# Editing a nanobody against a pyridoxamine 5'-phosphate oxidase domain protein

An arginine rising from a strand marks this site on the target, a pyridoxamine 5'-phosphate oxidase N-terminal domain-containing protein from Actinomycetes. The site also includes a second arginine, a lysine and a patch where a tyrosine-bearing helix meets a strand.

Target sequence: MADDTYDPRTLIADSSLGILATIRANGLPQLSPVTTVYDRDADTVLVSMTAGRAKTVNLRRDPRAAVEFTSADGYTWATAEGAVTLTGPGTEPDGPEVDALVEYYRRGAGEHPDWDEYRSVMVSDRRVLMTLHIERVYGEKLR

Starting nanobody sequence: EVQLVESGGGLVQAGGSLRLSCVASGIDFSESILAWYRQPPGNERDWVATILEFKTEYADSVKGRFTVSRDNAKNTLYLQMNSLEPEDTATYYCWDMNSGIWGQGTLVTVSS

This is the structural model for those sequences.
């Protein structure tokens, strides 16, 4: 619980780029840049990824994760930690796994100009939706 | 293996337009964070624009004149350049943040 005026969730909500940390089989962290969407009502961070990437493989084995956010000027940062659920990859363009990716896109960008094409690509890319259920948030405003 | 190939450069008069393309292979294109950079003759490589899945950011010098877009079905990143000025003369590169790989570049020359 922070005593200052800075609420780290403000930066999380205002950010579209984060660094995702996952846990490798040998216990070392694996870090990668990801596009993020914050769902305020659910208090979750959403990330789309393909099934075969290292981060995705790591999360299937160990769902503990963190996402770090840094402001453009580098003086404000936030970290969200929690457990991840993975949805997908879906094999049906009209299936519930792809529906979840459609809602993720709608939340992050609004209407896609061609939803049929979007759904098809999500299947062929083997896209998976990561949902980080935030358990802890911390950060600093450094000025 | 990751490869990025730019095309669409050429000679154009000031005030004109060009559209650059960058075709990517060996990456998960729709997930990737991609950017355009440019290197004016005899100068360092300068950031032009970055496209995340949902958001595009531009350098102040090109904002309002350049537009970045992507076509995930074709694994292609675009840079639409309008109202070109002689100071836009440079070799333009695409870059994939996730892999760190650069394309070989395409030359744009804007004559006055």
């Amino acid at each position: 619980m922070a005593d200052d005026t800075y609420d780290p969730r403000t930066l999380i909500a205002d950010s579209s780029l984060g660094i995702l940390a996952t846990i490798r089989a040998n216990g070392l962290p694996q870090l990668s840049p990801v596009t993020t969407v914050y769902d305020r009502d659910a208090d979750t961070v959403l990330v789309s990824m393909t099934a075969g990437r290292a981060k995705t493989v790591n999360l299937r084995r160990d769902p503990r994760a963190a996402v770090e956010f840094t402001s453009a000027d580098g003086y404000t940062w936030a970290t969200a930690e929690g457990a991840v659920t993975l949805t997908g990859p879906g094999t049906e363009p009209d299936g519930p796994e792809v529906d979840a990716l459609v809602e993720y896109y709608r939340r992050g960008a609004g209407e896609h100009p061609d939803w049929d094409e979007y759904r098809s690509v999500m299947v062929s890319d083997r896209r998976v939706l990561m949902t980080l259920h935030i358990e802890r948030v911390y950060g600093e405003k450094l000025r | 293996e990751v490869q990025l190939v730019e095309s669409g450069g050429g000679l154009v008069q000031a005030g004109g337009s060009l559209r650059l393309s960058c075709v990517a292979s060996g990456i998960d294109f729709s997930e990737s964070i991609l950017a355009w950079y440019r290197q004016p003759p005899g100068n360092e490589r300068d950031w032009v624009a970055t496209i995340l899945e949902f958001k595009t950011e531009y350098a102040d010098s090109v904002k309002g004149r350049f537009t970045v877009s992507r076509d995930n079905a074709k694994n292609t990143l675009y840079l639409q350049m309008n109202s070109l000025e002689p100071e836009d003369t440079a070799t333009y590169y695409c870059w994939d943040m996730n892999s760190g790989i650069w394309g070989q570049g395409t030359l744009v020359t804007v004559s006055s």

All structures and binding changes were computed predictions, and none was confirmed by measurement. Numbering is sequential along each chain, with no antibody scheme applied. Each round began from the best design so far, called the working design, and was compared with it.

## Round 1: L52→F + M97→G + N98→R

In the binder's CDR2, L52 lay against target S16 and L17. In CDR3, M97 rested on target P33, and N98 hydrogen-bonded to that proline's backbone.

The variant seemed, by prediction, to bind less strongly than the working design. It could not be placed reliably, so contacts did not explain the loss.

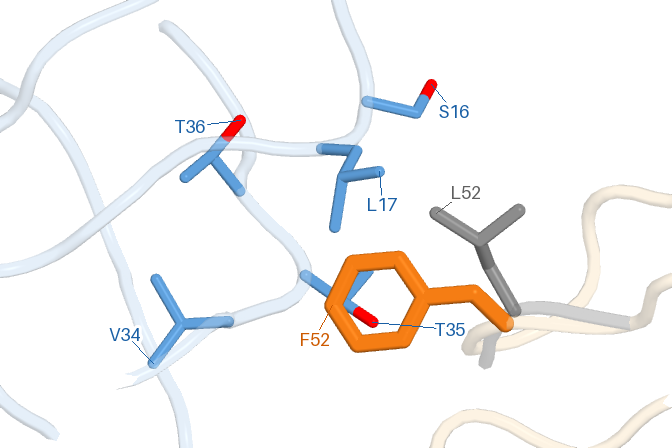
L52→F laid onto the earlier design's pose, with the old side chain gray, the new one orange and target residues, including S16 and L17, blue. Only one of the repeated predictions is pictured each time, with dashes for its possible hydrogen bonds; a bond that most other predictions lack is treated as absent in the text.

## Round 2: F54→V + N98→V

Binder F54, in CDR2, covered target T35, V37, Y104, Y105, G108 and A109, while N98 bonded to the backbone of target P33.

Assessed against the target, the variant showed a predicted loss in affinity. Its pose was uncertain. Valine may have been too small for so broad a patch, though neither edit was tested alone.

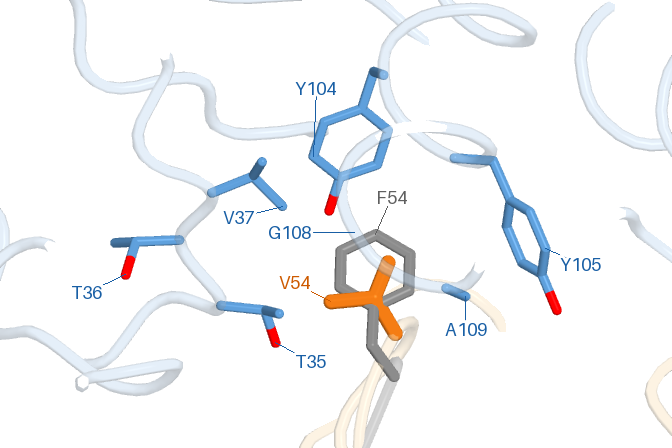
F54→V beside target T35, V37, Y104 and Y105.

## Round 3: D28→Y + L52→N + F54→W

Binder D28, in CDR1, hydrogen-bonded to target T50 and formed a salt bridge with target R53. L52 touched target S16 and L17, and F54 occupied the tyrosine patch.

Bearing these edits, the binder was predicted to bind more strongly, and it became the working design. Y28 lay against target T50 and R53, and N52 hydrogen-bonded to the side chain and backbone of target S16. W54 covered the same patch and added a bond to the backbone of target G108, while binder E53 lost its backbone bond to target T35. Larger aromatic surfaces and a polar partner for the serine plausibly helped, but no single edit could be credited.

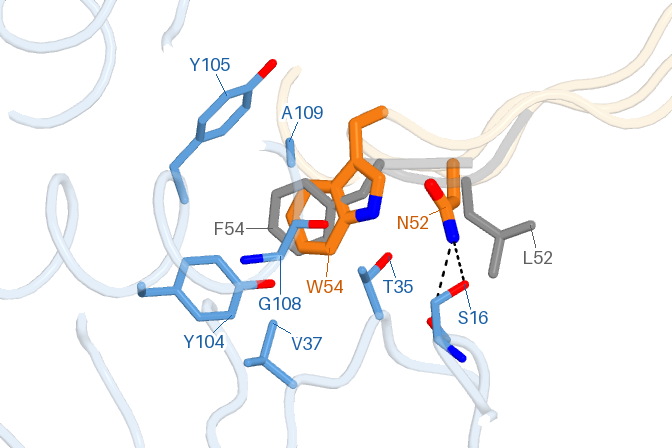
F54→W and L52→N with target S16, T35, Y104, Y105 and G108.

## Round 4: S30→G + N52→Q

Binder S30, in CDR1, hydrogen-bonded to target D125 and R127. N52 bonded to target S16 and touched target T35.

The modelled variant appeared to bind more strongly, and both edits were kept. G30 bonded to target R127 through its backbone. Q52 retained the bonds to target S16 and added one to target T35, probably through its longer reach. Binder E53 lost contact with target T35 and Y104. Either edit could have supplied the gain.

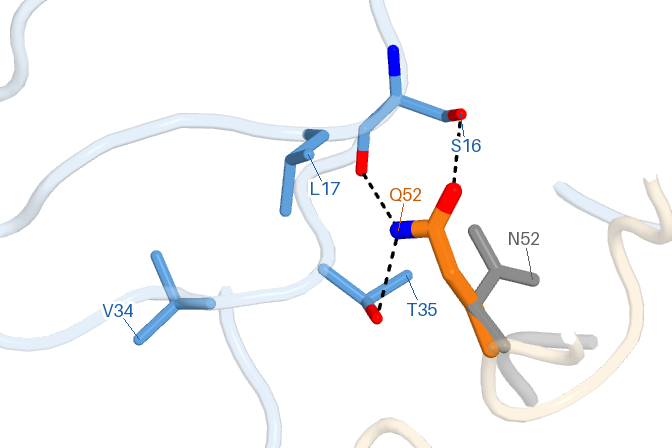
N52→Q among target S16, L17, V34 and T35.

## Round 5: E53→S + N98→D

Binder E53, in CDR2, formed a salt bridge with target R127, and N98 bonded to the backbone of target P33.

The computed result for this variant was a large loss in affinity. No dependable pose emerged. Serine cannot supply the charge for a salt bridge, which was a likely cause, although D98 may have contributed.

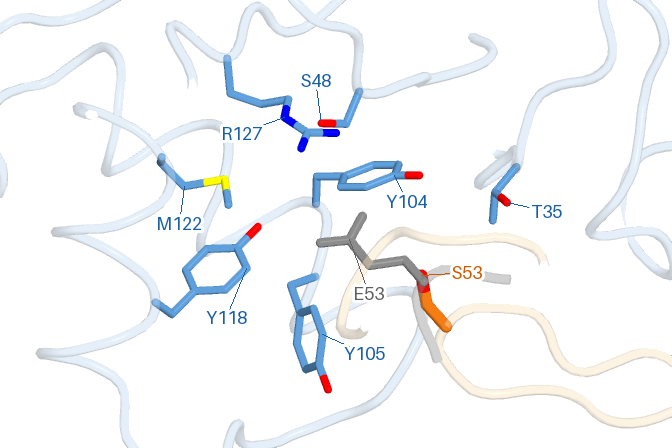
E53→S near target T35, Y104 and R127.

## Round 6: I33→H + Q52→Y

Binder I33, in CDR1, sat against target P33 and V34, while Q52 hydrogen-bonded to target S16 and T35.

With these edits, the binder was expected to bind far less strongly. H33 kept the same neighbours, but Y52 rested on target L17 without the glutamine's hydrogen bonds. Their loss, or placing polar histidine against a nonpolar surface, could explain the drop.

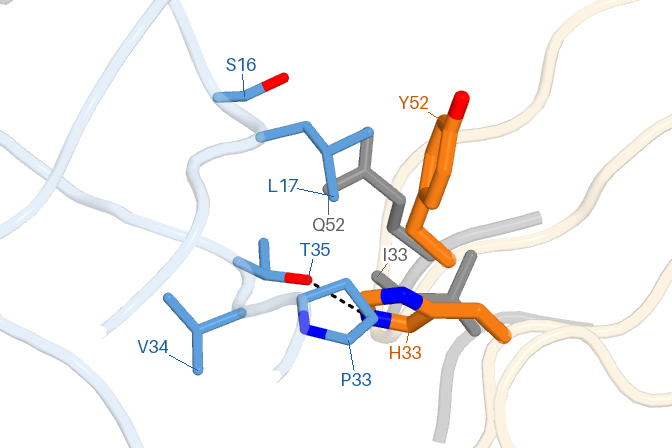
I33→H and Q52→Y with target S16, L17, P33, V34 and T35.

## Round 7: G30→I

Binder G30 met target R127 through a backbone hydrogen bond.

The prediction suggested that this variant bound less strongly than the working design. I30 only grazed target V121, D125 and R127, and the backbone bond disappeared. A branched side chain may have hindered the loop's close approach, outweighing a new salt bridge between binder E31 and target R127.

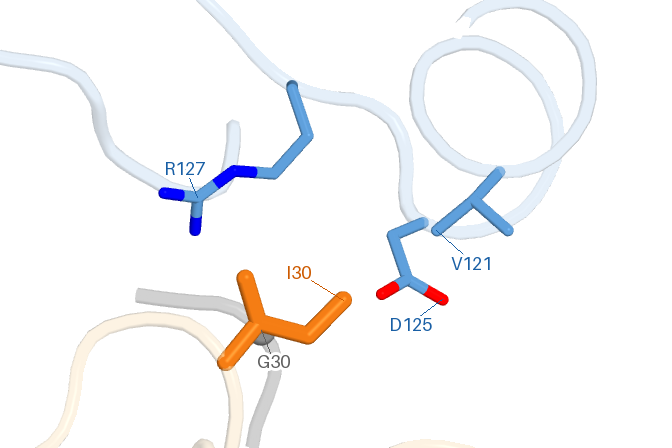
G30→I beside target V121, D125 and R127.

## Round 8: E53→D

This edit shortened binder E53, the salt-bridge partner of target R127, while preserving its charge.

Evaluated against the target, the variant showed a large predicted loss in affinity. Its placement was unresolved. Charge alone was apparently insufficient, perhaps because aspartate could not reach the arginine.

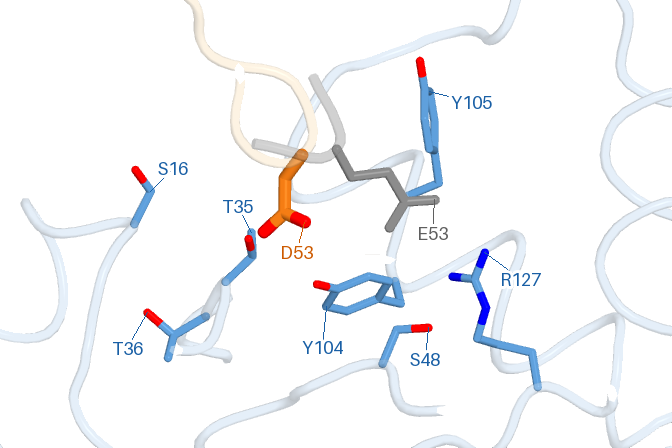
E53→D laid onto the earlier design's pose, near target T35, Y104 and R127.

## Round 9: E53→S

Binder E53, paired with target R127, was again replaced by serine, this time with binder N98 unchanged.

Carrying this edit alone, the binder was predicted to bind far less strongly. It had no reliable pose. Removing the glutamate was thus enough for a loss like that in round 5, probably because the salt bridge went with it.

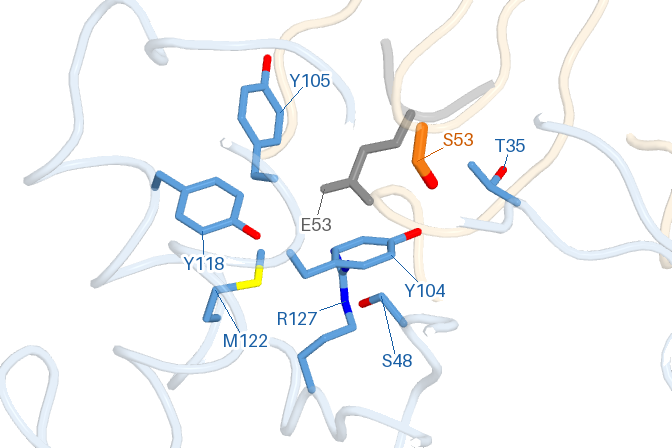
E53→S laid onto the earlier design's pose, with target Y104, M122 and R127.

## Round 10: Y28→K + E53→R

Binder Y28 lay along target T50, G52 and R53, bonding to the glycine's backbone. Binder E53 paired with target R127.

In the model, the variant seemed to bind far less strongly. No trustworthy complex was obtained. Both edits put positive charge where the binder had faced an arginine, making repulsion plausible.

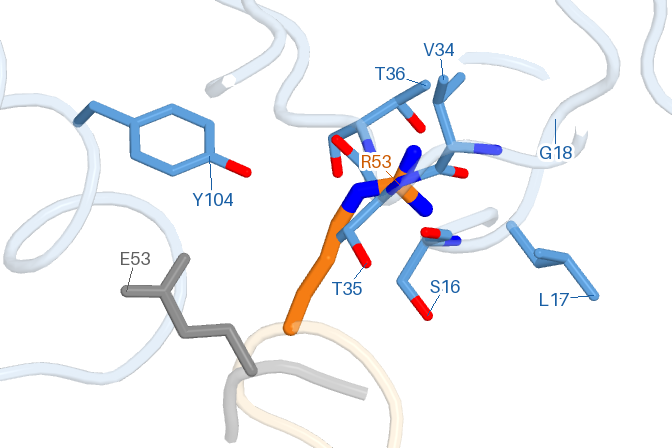
E53→R laid onto the earlier design's pose, beside target S16, T35 and Y104.

## Round 11: Y28→D + G30→K + I33→V

Binder Y28 touched target T50, G52 and R53, G30 bonded to target R127, and I33 covered target P33 and V34.

For this variant, the calculation gave a large loss in affinity. This came despite salt bridges from D28 to target R53 and from K30 to target D125. V33 touched target L17 instead, and the backbone bond at binder position 30 was gone. The new charge pairs apparently could not compensate for an altered CDR1 fit.

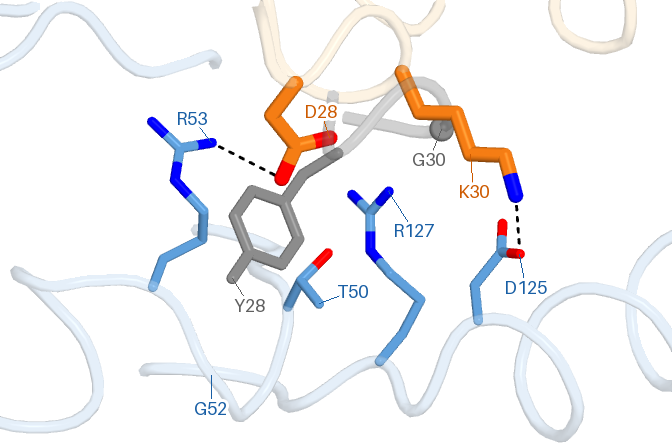
Y28→D and G30→K with target T50, G52, R53, D125 and R127.

## Round 12: E31→Y

Binder E31, in CDR1, formed salt bridges with target R53 and K55, hydrogen-bonded to target T50, and touched target M49 and R127.

Bearing E31→Y, the binder was predicted to bind far less strongly. Its orientation was uncertain, but a bulky neutral ring probably could not replace a carboxylate among these positive charges and hydrogen-bond donors.

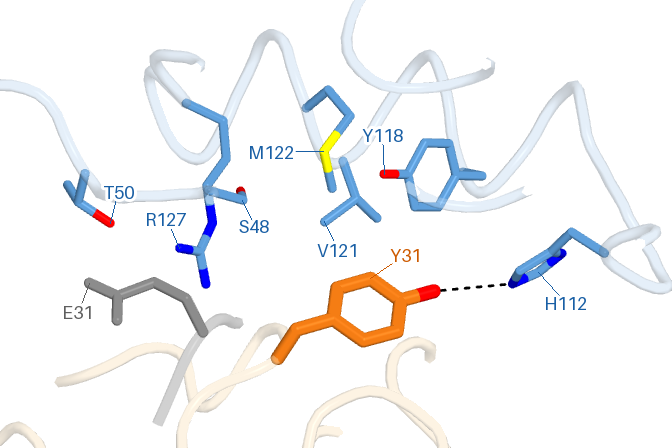
E31→Y near target T50, Y118, M122 and R127.

## Round 13: Y28→R + E31→Y

Binder Y28 lay along target T50, G52 and R53, while E31 bonded to target T50, R53 and K55.

This variant appeared far weaker than the working design in predicted binding. It gave no credible pose. E31→Y alone had produced a large loss, so the arginine's own effect remained unknown.

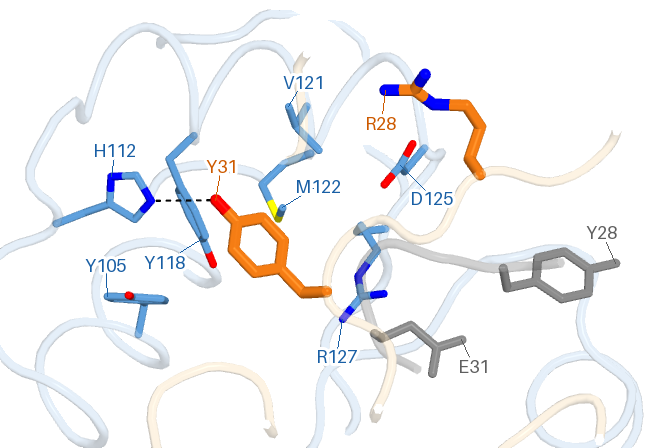
E31→Y and Y28→R with target Y118, V121, D125 and R127.

## Round 14: Y28→L + E31→Y

Leucine replaced the binder's ring against target T50, G52 and R53, and tyrosine replaced its glutamate paired with target R53 and K55.

Modelled against the target, the variant suffered a large loss in affinity. Its contacts could not be established. Leucine, like arginine, apparently could not make up for the missing glutamate.

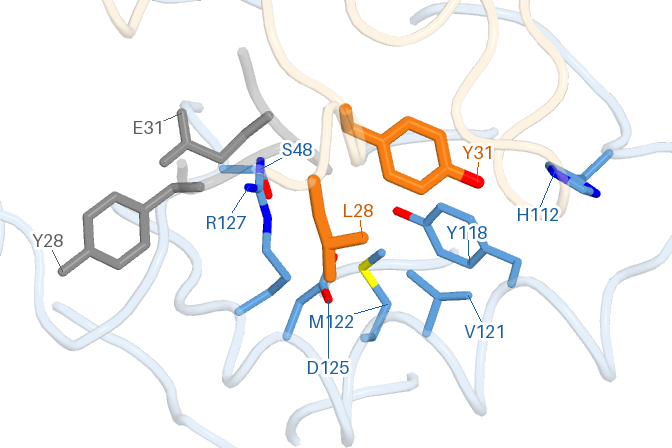
E31→Y and Y28→L with target S48, Y118, M122 and R127.

## Round 15: G30→L + Q52→L

Binder G30 hydrogen-bonded to target R127, and Q52 to target S16 and T35.

With both leucines, the binder was expected to bind less strongly. L30 touched target V121 and D125, and L52 touched target S16. Binder E53 regained its bonds to target T35 and Y104, but trading hydrogen bonds for simple packing at the edited positions probably cost more.

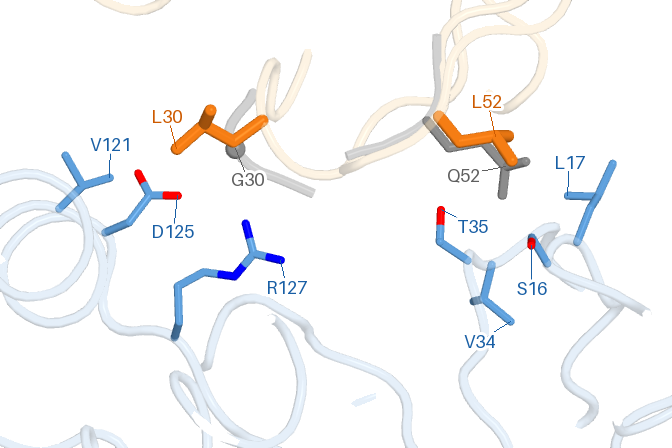
Q52→L and G30→L with target S16, T35, V121, D125 and R127.

## Round 16: G30→D

Aspartate replaced binder G30, whose backbone bonded to target R127.

The variant seemed, by computation, to bind far less strongly. D30 formed a salt bridge with target R127 but pressed against negatively charged target D125. Repulsion, added to the lost backbone bond, may explain why the loss exceeded that with isoleucine.

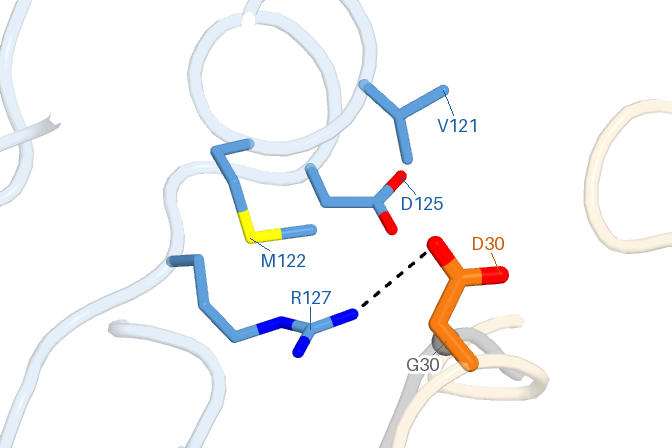
G30→D beside target V121, M122, D125 and R127.

## Round 17: S32→A

Binder S32, in CDR1, made only glancing contact with target R53.

Assessed against the target, the variant showed a predicted gain in affinity and became the working design. A32 had no consistent target contact. Binder W54 switched its hydrogen bond from target G108 to Y104 and touched target S16, binder M97 reached target L17, and binder E31 lost its salt bridge with target K55. The same tryptophan shift had accompanied a loss in round 7, so the contacts did not clearly explain the gain. An indirect effect on loop shape was possible.

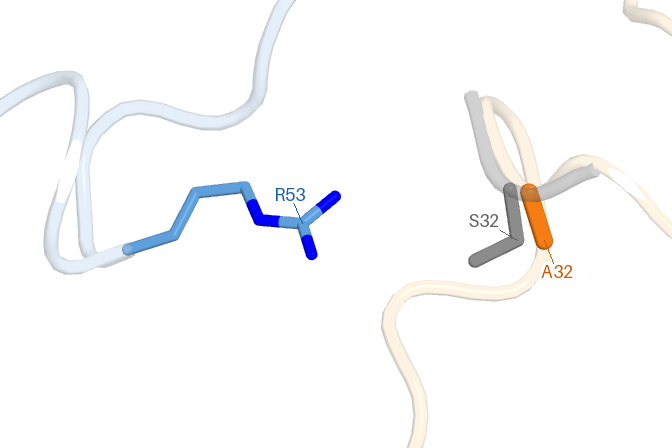
S32→A beside target R53.

## Round 18: E31→L + W54→T

Binder E31 bonded to target T50 and R53, while W54 covered the tyrosine patch and hydrogen-bonded to target Y104.

Carrying both edits, the binder was predicted to bind far less strongly. It could not be positioned with confidence. Losing either the carboxylate or the broad ring could have been responsible.

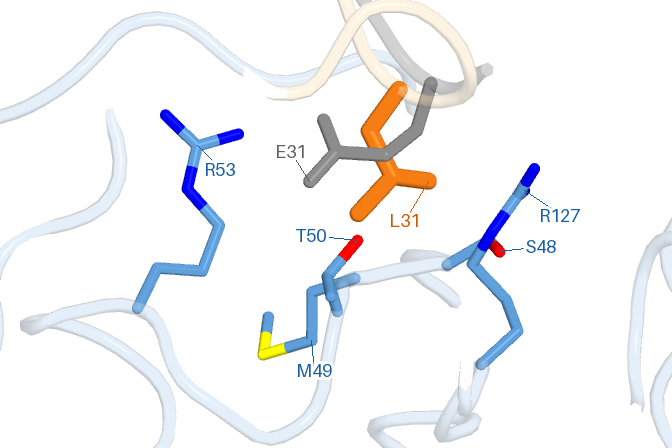
E31→L laid onto the earlier design's pose, among target M49, T50, R53 and R127.

## Final design: D28→Y + S30→G + S32→A + L52→Q + F54→W

The best design came from round 17, building on rounds 3 and 4. It was predicted to bind far more strongly than the starting nanobody, with a confidently modelled interface.

Final sequence: EVQLVESGGGLVQAGGSLRLSCVASGIYFGEAILAWYRQPPGNERDWVATIQEWKTEYADSVKGRFTVSRDNAKNTLYLQMNSLEPEDTATYYCWDMNSGIWGQGTLVTVSS

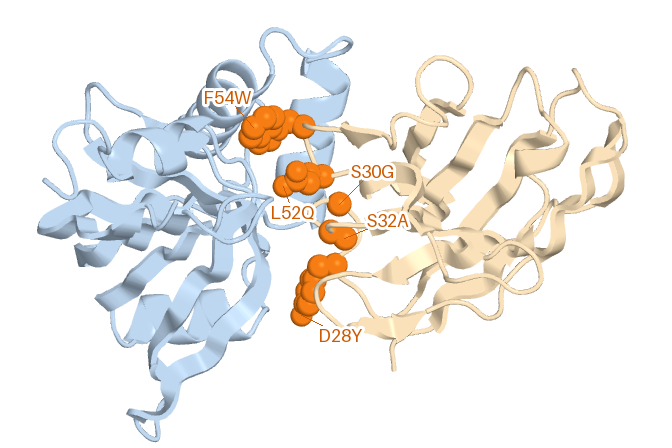
The whole final complex, with the target pale blue, the binder pale orange and side chains that differ from the start as orange spheres.

## What this target wants from a binder

The predictions favored an interface carried mainly by CDR1 and CDR2, with glutamates facing the target's arginines. Binder E31 engaged target T50 and R53, and binder E53 engaged target R127. Single edits at either position caused large predicted losses, even aspartate at 53.

Small residues were favored nearby. Glycine at binder position 30 allowed a backbone bond to target R127, and alanine outperformed serine at binder position 32.

On evidence from combined edits only, the predictions also favored a broad aromatic residue at binder position 54 over target Y104 and Y105, and glutamine at 52 bridging target S16 and T35. The same caveat applied to binder Y28 against target T50 and R53, and binder I33 against target P33 and V34. In CDR3, binder M97 ended against target L17 and P33, and N98 bonded to target R53, but neither was edited alone.

The predictions disfavored replacing either glutamate and adding bulk or charge at position 30, particularly an acid beside target D125. Combinations that shrank position 54 or removed the amide at 52 also fared poorly, and new salt bridges did not rescue variants that gave up established hydrogen bonds.